# Shaping an antibody interface on a Hyalangium cytochrome c domain

Target sequence: MSPWLKSLLGAFAGASLLLSACGGGEDTQTKCPTSGTSLSYQNFGQSFMSVYCTRCHNSALSGSERHGAPGDLNFNTMEGIHAEAKEIDKQSGASATVTNESMPPDGEKPSVEDRRKLSEWLACGAP

Starting antibody Fv, heavy and light variable domains: VH: QVQLVQSGAEVKKPGSSVKVSCKASGYTEEFSFTHWVRQAPGQGLEWIGYIVELFDVTEYNQKFKDKATITADESTNTAYMELSSLRSEDTAVYYCARQNDTLLYWGQGTLVTVSS VL: DIQMTQSPSTLSASVGDRVTITCSASSSEGPVHWYQQKPGKAPKLLIYTASNLQSGVPARFSGSGSGTEFTLTISSLQPDDFATYYCHQSLNLRLTFGQGTKVEVK

Predicted structure:
């Protein structure tokens, strides 16, 4: 499949890809640096999720309290973040060529620099 | 075990300002969610606002947006709240509280007394 | 903004009484917690997420409720339980407290 044919298939993609475009983004393709990352859940990830994500993506919330967030997507725990690292990157991450801004949908929004840190942290296994 | 230690009691004159500190012990990089809460004598708890230093995000209760200024110094794990243009009705105990998930861990409180 | 209303504001009771305090939230969003506060002390967590008893809290305390209506119950009041009680809800990092219920000696 040629690169531009994949783009056409993306444009003609069934309802699922078009529906995903309403809230989806692109894989940033961020790689963990060979030297690793100094970012950790304790010094970055917990705060990021608390400011931008867990008002909806919290296991303590149910029904309309989640504002449409799927019930199994919860980022108030390391387990939940690790389980969805790729999807978090596609909704909120950034790289030199990709900036995913679909999440958060409202309120305070992360800077591009912090989105790049998110992608680096996730790419290193979200330690 | 984490502890929040606040600065000591203050007695201030009307029209002056006061800056209350809240230092986290046993924390290195988790001091990013600090709330301030007021309790006037014989009254209930009122939320003033919060700071998340890591992302330079502050939010205030509308009632206090022109009264309080919340800041933090990550290098010392200390959050601050400054109250300006003090009046007698600002006399209260001021608490800092750290939020873990939705639960609060409280400092010991700082009594600010405003009297002529 | 979220508002929480506690009832009653003041409750006079005797040791051994069953005490019930209610809390009504203006929004069903966010978990509800209960705190006890004694004079000169910071609030202390009793019940988290409506019904879960915090470690070290006596079993005579219990919580129930969902949506916008919540209840704190003390099954048999003890001398140590004369204090002020607050319900609390955190939503979008904004904190809301009920106005408090003072439980005092009859």
């Amino acid at each position: 499949m040629s690169p531009w044919l994949k783009s056409l298939l993306g444009a003609f993609a069934g309802a699922s890809l078009l529906l995903s475009a309403c809230g989806g983004g692109e894989d940033t393709q961020t790689k963990c640096p060979t030297s690793g990352t100094s970012l950790s859940y304790q010094n970055f990830g917990q705060s990021f999720m608390s400011v931008y994500c867990t008002r909806c993506h919290n296991s303590a919330l149910s029904g309309s309290e989640r504002h449409g967030a799927p019930g199994d997507l919860n980022f108030n725990t390391m387990e939940g973040i690790h389980a969805e690292a790729k999807e978090i990157d596609k909704q909120s991450g950034a790289s030199a060529t990709v900036t995913n801004e679909s999440m958060p949908p409202d309120g305070e929004k992360p800077s591009v620099e912090d989105r790049r840190k998110l992608s680096e942290w996730l790419a290193c296994g979200a330690p | 075990q984490v502890q929040l230690v606040q600065s000591g009691a203050e007695v201030k004159k009307p029209g002056s300002s006061v800056k209350v500190s809240c230092k986290a012990s046993g924390y290195t990089e988790e001091f990013s969610f600090t709330h301030w809460v007021r309790q006037a004598p014989g009254q209930g708890l009122e939320w003033i606002g919060y700071i998340v230093e890591l992302f330079d995000v502050t939010e205030y209760n509308q009632k206090f947006k022109d009264k309080a200024t919340i800041t933090a110094d990550e290098s010392t794990n200390t959050a601050y709240m400054e109250l300006s243009s003090l009046r007698s009705e600002d006399t209260a105990v001021y608490y800092c509280a750290r939020q873990n998930d939705t639960l609060l861990y409280w400092g010991q409180g700082t009594l600010v007394t405003v009297s002529s | 903004d979220i508002q929480m209303t506690q009832s009653p504001s003041t409750l006079s009771a005797s040791v051994g009484d069953r005490v019930t305090i209610t809390c009504s939230a203006s929004s069903s969003e966010g978990p509800v917690h209960w705190y006890q506060q004694k004079p000169g002390k910071a609030p202390k967590l009793l019940i988290y997420t409506a019904s879960n008893l915090q470690s070290g809290v006596p079993a005579r305390f219990s919580g129930s409720g969902s949506g916008t209506e919540f209840t704190l119950t003390i099954s048999s009041l003890q001398p140590d339980d004369f204090a002020t009680y607050y319900c609390h809800q955190s939503l979008n990092l904004r904190l809301t407290f009920g106005q408090g219920t003072k439980v005092e000696v009859k």

The target is a cytochrome c domain-containing protein from Hyalangium, and this sequence may be just one domain of it. The site centres on a helical stretch from Gln42 to Tyr52, where Phe44, Phe48, Val51 and Tyr52 offer hydrophobic surface. Around it lie polar and charged residues, including Arg55, Asn58, Glu65, His67, Asn76, Glu108, Asp114 and Lys117.

Every structure and binding outcome here is computed, and none comes from experiment. Each mutant is built from the best design so far, called the working design, and compared with it. Antibody residues are labelled heavy-chain or light-chain and numbered sequentially along each chain.

## CDR-H2 and the helical face

What happens on changing heavy-chain phenylalanine 55 to leucine?

Prediction: The mutant is predicted to bind worse. In the starting design, the ring rests against target Phe44, Ser47, Phe48, Val51, Tyr52 and Asp114. Leucine is still hydrophobic, but it is smaller and not aromatic, so it may fill this patch less well in this setting. The mutant has no reliable modelled pose, and Phe55 stays.

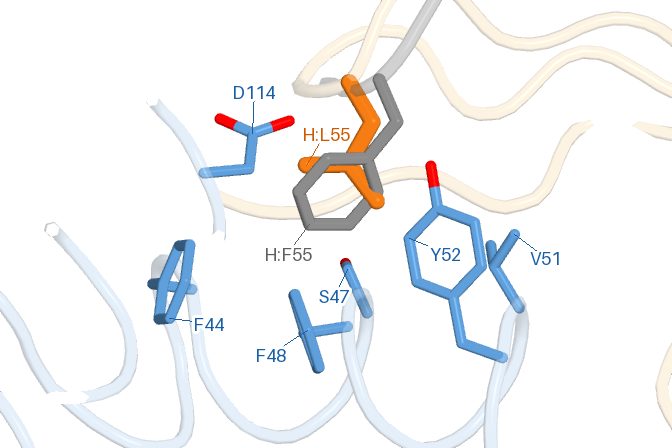
Heavy-chain phenylalanine 55 to leucine near target Phe44, Phe48, Val51 and Tyr52, with the old side chain gray, the new one orange and target residues blue. Throughout, dashed lines are the polar contacts of just the one model drawn; a bond that most other predictions lack is treated as absent in the text.

What about the neighbouring position, with heavy-chain leucine 54 to asparagine?

Prediction: This substitution is expected to reduce affinity. Leu54 lies against target Phe44, and a polar amide is probably a poorer partner for that ring. The mutant's placement is too uncertain to assign new contacts, and the working design keeps leucine.

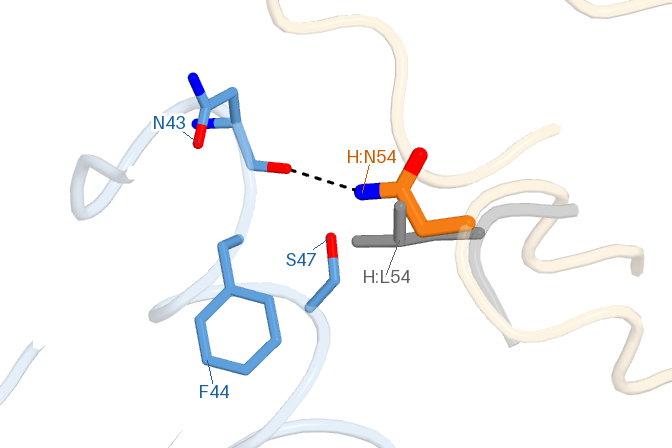
Heavy-chain leucine 54 to asparagine, with target Asn43, Phe44 and Ser47.

How does heavy-chain leucine 54 to aspartate fare together with light-chain asparagine 92 to tyrosine?

Prediction: The pair is predicted to bind worse and is set aside. Aspartate would bring a charge up to target Phe44, while tyrosine replaces a small CDR-L3 side chain that touches target Arg55. With no dependable pose and both substitutions made at once, neither can be singled out, although the result fits a preference for nonpolar character at heavy-chain 54.

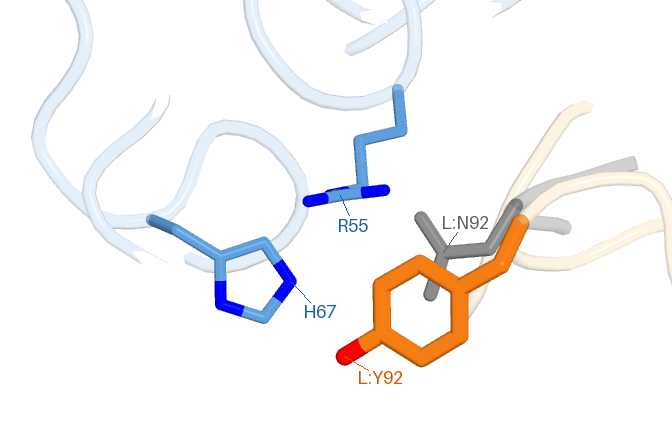
Light-chain asparagine 92 to tyrosine, laid onto the earlier design's pose, with target Arg55 and His67.

What follows from heavy-chain valine 52 to methionine?

Prediction: Affinity is expected to fall. Heavy-chain Val52 makes a compact hydrophobic contact with target Val51. Methionine is longer and more flexible and may not fit the space, though the model cannot place this mutant with confidence. Valine remains.

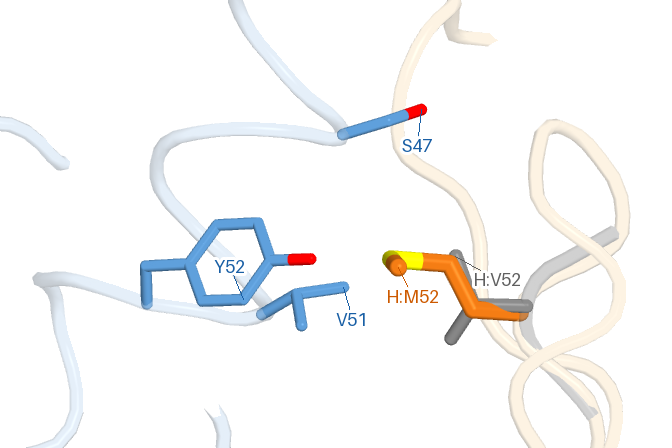
Heavy-chain valine 52 to methionine, laid onto the earlier design's pose, with target Ser47, Val51 and Tyr52.

How does the interface respond to heavy-chain phenylalanine 55 to asparagine?

Prediction: The mutant is predicted to bind worse and is dropped. No clear pose emerges. A small amide would cover less of target Phe44, Phe48 and Val51, and burying it without hydrogen-bond partners would probably be costly.

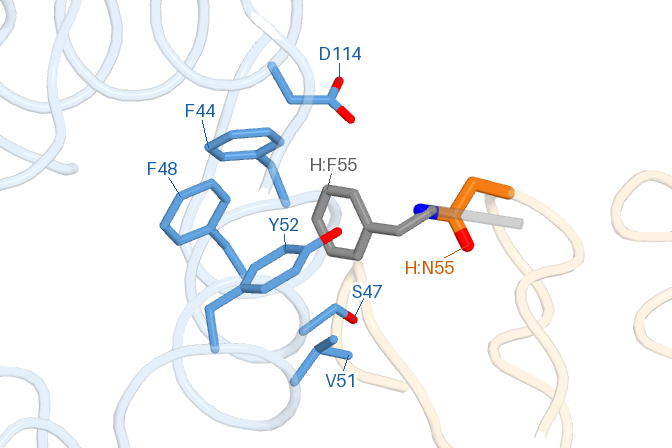
Heavy-chain phenylalanine 55 to asparagine, laid onto the earlier design's pose, with target Phe44, Phe48, Val51 and Tyr52.

What is the effect of heavy-chain valine 57 to arginine?

Prediction: It is expected to reduce affinity, so valine stays. Val57 sits against target Glu108. Arginine could in principle form a salt bridge there, but the mutant yields no trustworthy pose to show one. An opposite charge nearby does not guarantee that a long side chain has the room or geometry to pair with it.

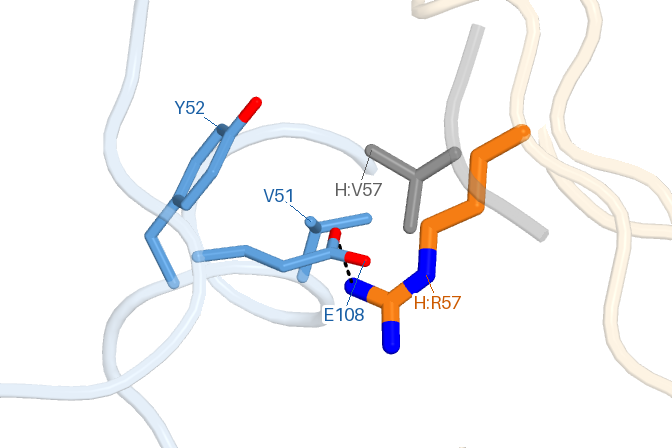
Heavy-chain valine 57 to arginine, with target Val51, Tyr52 and Glu108.

## CDR-H3 and the neighbouring loops

What comes of heavy-chain aspartate 101 to glutamine?

Prediction: The mutant is predicted to bind about as well as the working design. Asp101 only grazes target Asn76 at this stage, which may be why a longer, neutral side chain matters little. The mutant's pose is uncertain, and aspartate is retained.

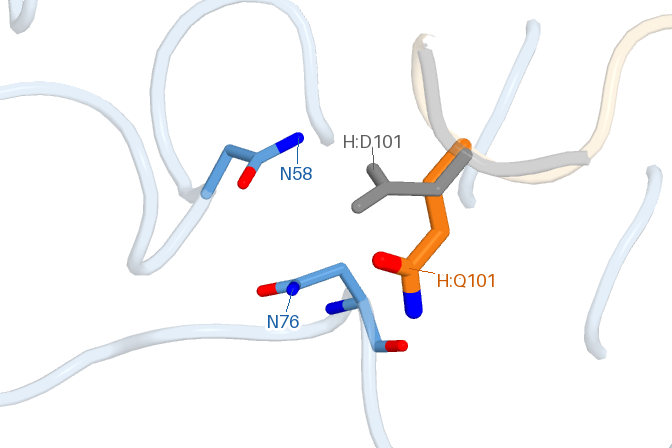
Heavy-chain aspartate 101 to glutamine, laid onto the earlier design's pose, with target Asn58 and Asn76.

What if heavy-chain phenylalanine 55 to isoleucine is combined with light-chain proline 31 to tryptophan?

Prediction: Together they are expected to reduce affinity, and neither is kept. Isoleucine puts a branched aliphatic group where the ring meets the target helix. Tryptophan adds considerable bulk to CDR-L1, where proline only brushes target Ala60, and may alter the loop's shape. The mutant is not reliably placed, and either substitution could be responsible.

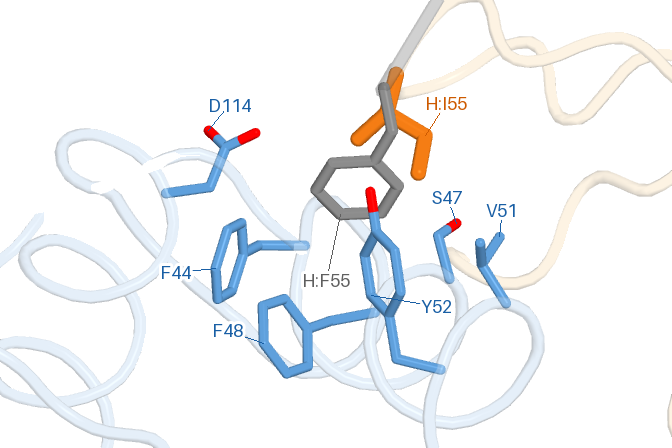
Heavy-chain phenylalanine 55 to isoleucine, laid onto the earlier design's pose, with target Phe44, Phe48, Val51 and Tyr52.

How does heavy-chain threonine 102 to isoleucine fare?

Prediction: This mutant is predicted to bind better and becomes the working design. Neither side chain touches the target consistently. Elsewhere, light-chain Ser28 gains a hydrogen bond to target Glu65, while target Ser47 loses its hydrogen bond with heavy-chain Ser32 and its contact with heavy-chain Phe33. Replacing a hydroxyl with hydrocarbon may shift how the antibody sits, but direct contacts do not explain the gain.

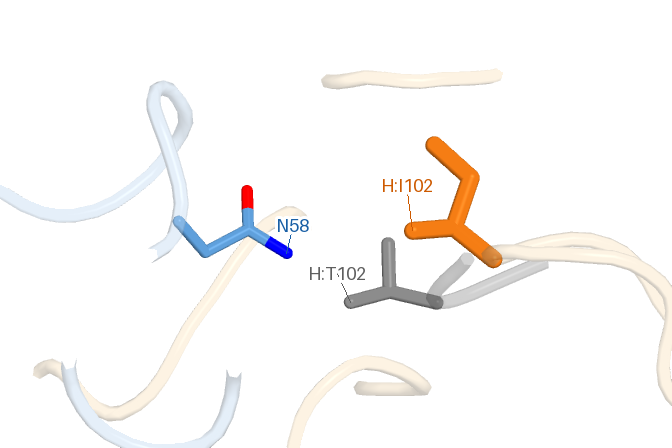
Heavy-chain threonine 102 to isoleucine, with target Asn58.

## CDR-H1 and CDR-H2 along the helix

With heavy-chain Ile102 in place, what does heavy-chain valine 52 to isoleucine do?

Prediction: The mutant is predicted to bind far worse, and valine is kept. Isoleucine adds just one carbon beside target Val51, yet no convincing pose results. Taken with methionine, this suggests that the position has little room for a larger side chain.

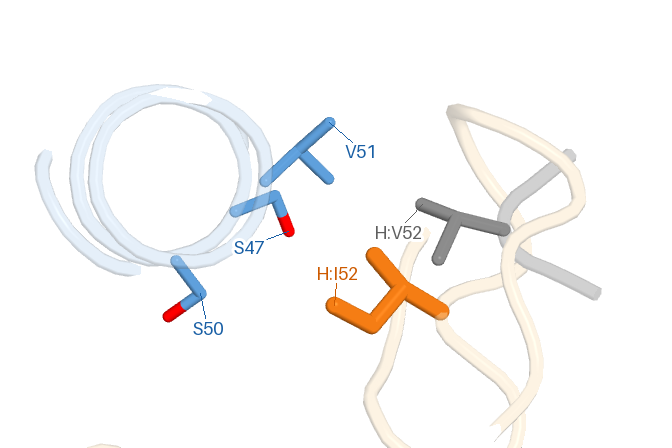
Heavy-chain valine 52 to isoleucine, with target Ser47, Ser50 and Val51.

What happens when heavy-chain glutamate 30 to leucine accompanies heavy-chain phenylalanine 31 to threonine?

Prediction: The pair is expected to enhance affinity, and both enter the working design. Position 30 makes only glancing contact with target Gln42 before and after. Phe31 merely skims target Ser47, whereas Thr31 settles against Gln46 and Ser47. A small polar side chain may suit this polar part of the helix, but losing the charge at position 30 could also contribute, so the credit cannot be divided.

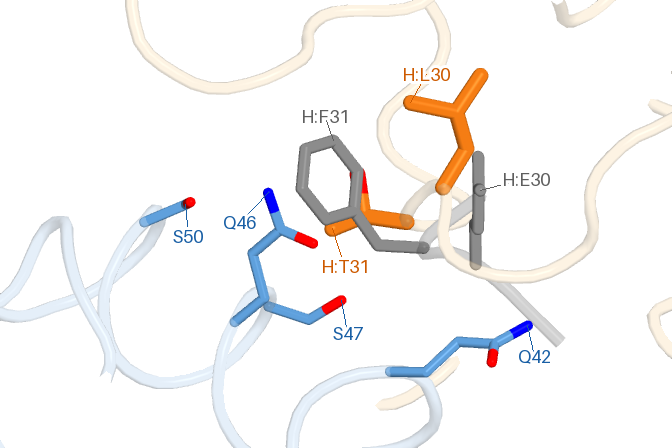
Heavy-chain glutamate 30 to leucine and phenylalanine 31 to threonine, with target Gln42, Gln46, Ser47 and Ser50.

On a design now carrying heavy-chain Leu30, Thr31 and Ile102, what does heavy-chain phenylalanine 55 to leucine do?

Prediction: Here the mutant is predicted to bind far better, and it becomes the working design. Leu55 keeps the contacts with target Phe44, Ser47, Phe48, Val51 and Asp114 but gives up Tyr52. Heavy-chain Leu54 gains contact with target Asn43 and a backbone hydrogen bond to Lys117, and heavy-chain Leu30 gains a backbone hydrogen bond to target Gln42. Meanwhile, heavy-chain Glu29 leaves target Gln42, and heavy-chain Val52 leaves target Val51.

The same substitution is unfavourable in the starting design, so its effect depends on the rest of the antibody. Perhaps the intervening substitutions let the loops reseat around the smaller side chain and form those backbone bonds.

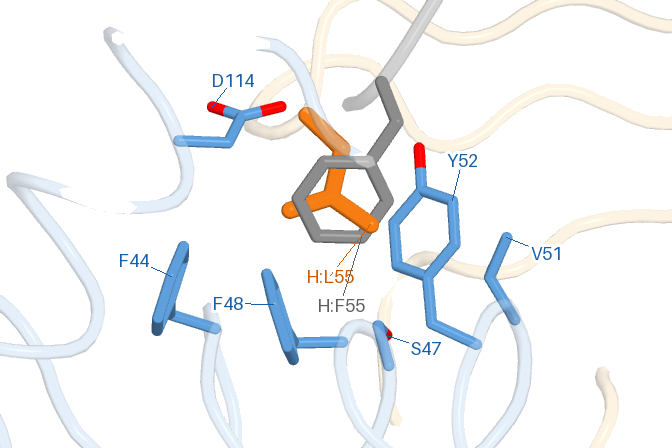
Heavy-chain phenylalanine 55 to leucine, with target Phe44, Ser47, Phe48, Val51, Tyr52 and Asp114.

## The light chain and the polar rim

What is the effect of light-chain asparagine 52 to lysine?

Prediction: This substitution is expected to reduce affinity sharply and is not adopted. Neither residue at this CDR-L2 position makes a lasting target contact, but light-chain Glu29 loses its hydrogen bond to target His67. The added positive charge may disturb the nearby loops, although the contacts give no direct explanation for so large a drop.

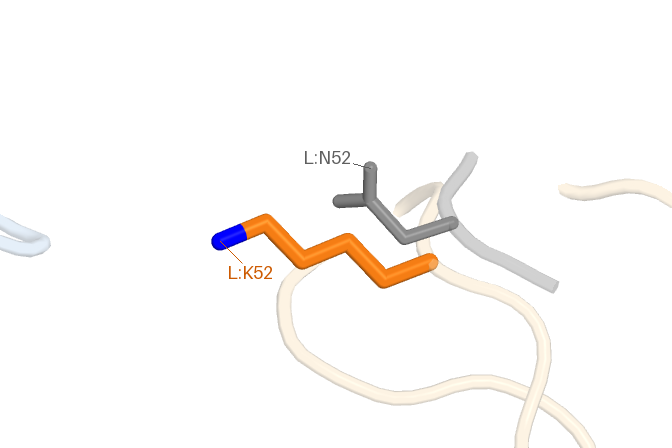
Light-chain asparagine 52 to lysine, with no target residue close enough to be drawn.

How does heavy-chain leucine 30 to threonine fare alongside heavy-chain aspartate 101 to asparagine?

Prediction: Much worse binding is predicted, and the working design stands. Leu30 bonds to target Gln42 through its backbone, which threonine could also do unless it changes the loop's shape. Asp101 now hydrogen-bonds to target Asn58 and Asn76 and rests against Asn76, and a neutral amide may be a weaker partner for them. Its fuller engagement could explain the contrast with the earlier glutamine mutant, but the pose is unresolved and the substitutions cannot be separated.

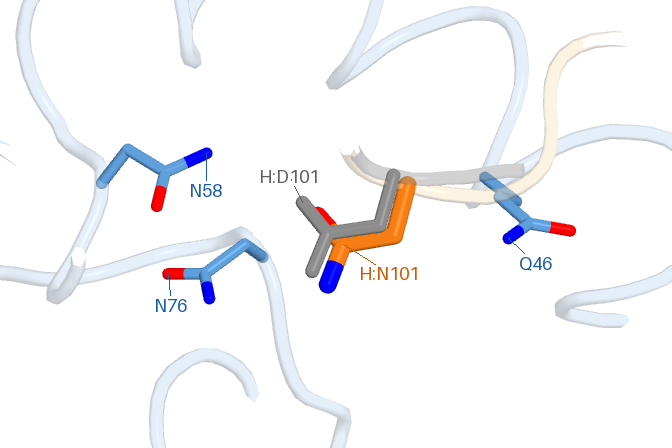
Heavy-chain aspartate 101 to asparagine, with target Gln46, Asn58 and Asn76.

## What this target wants from a binder

The best design overall carries four heavy-chain substitutions: glutamate 30 to leucine, phenylalanine 31 to threonine, phenylalanine 55 to leucine and threonine 102 to isoleucine. It is predicted to bind far better than the start, with moderate confidence in the modelled interface.

Final sequence: VH: QVQLVQSGAEVKKPGSSVKVSCKASGYTELTSFTHWVRQAPGQGLEWIGYIVELLDVTEYNQKFKDKATITADESTNTAYMELSSLRSEDTAVYYCARQNDILLYWGQGTLVTVSS VL: DIQMTQSPSTLSASVGDRVTITCSASSSEGPVHWYQQKPGKAPKLLIYTASNLQSGVPARFSGSGSGTEFTLTISSLQPDDFATYYCHQSLNLRLTFGQGTKVEVK

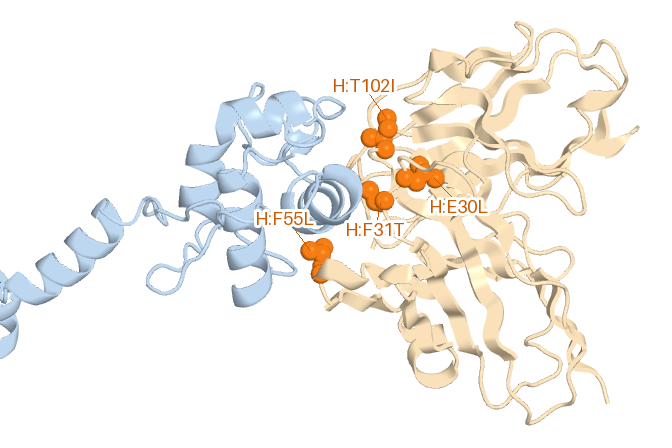
The whole final complex, with the target pale blue, the binder pale orange and side chains that differ from the start as orange spheres.

The predictions favour hydrophobic side chains at heavy-chain 54 and 55 against target Phe44, Phe48 and Val51. Leucine suits both, though at 55 it is preferred only with the other substitutions in place. Heavy-chain 52 favours compact valine, and the Leu30 and Thr31 pair suits the helix near target Gln42 and Gln46. Isoleucine is preferred at heavy-chain 102, where it touches target Ala60 in the final model.

Polar contacts surround this core. Heavy-chain Asn100 hydrogen-bonds to target Gln46, and heavy-chain Asp101 to target Asn58 and Asn76. Light-chain Ser28 and Glu29 bond to target Glu65 and His67, respectively. Further packing comes from heavy-chain Phe33 and light-chain Leu93 on the helix, and from light-chain Leu91 on target Asn58 and Leu61. Heavy-chain Glu59 remains near the like-charged target Glu108, an untested possible weakness.

The predictions argue against polar side chains at heavy-chain 54 or 55, extra bulk at heavy-chain 52, arginine at heavy-chain 57, lysine at light-chain 52, and replacing heavy-chain Leu30 and Asp101 together with threonine and asparagine.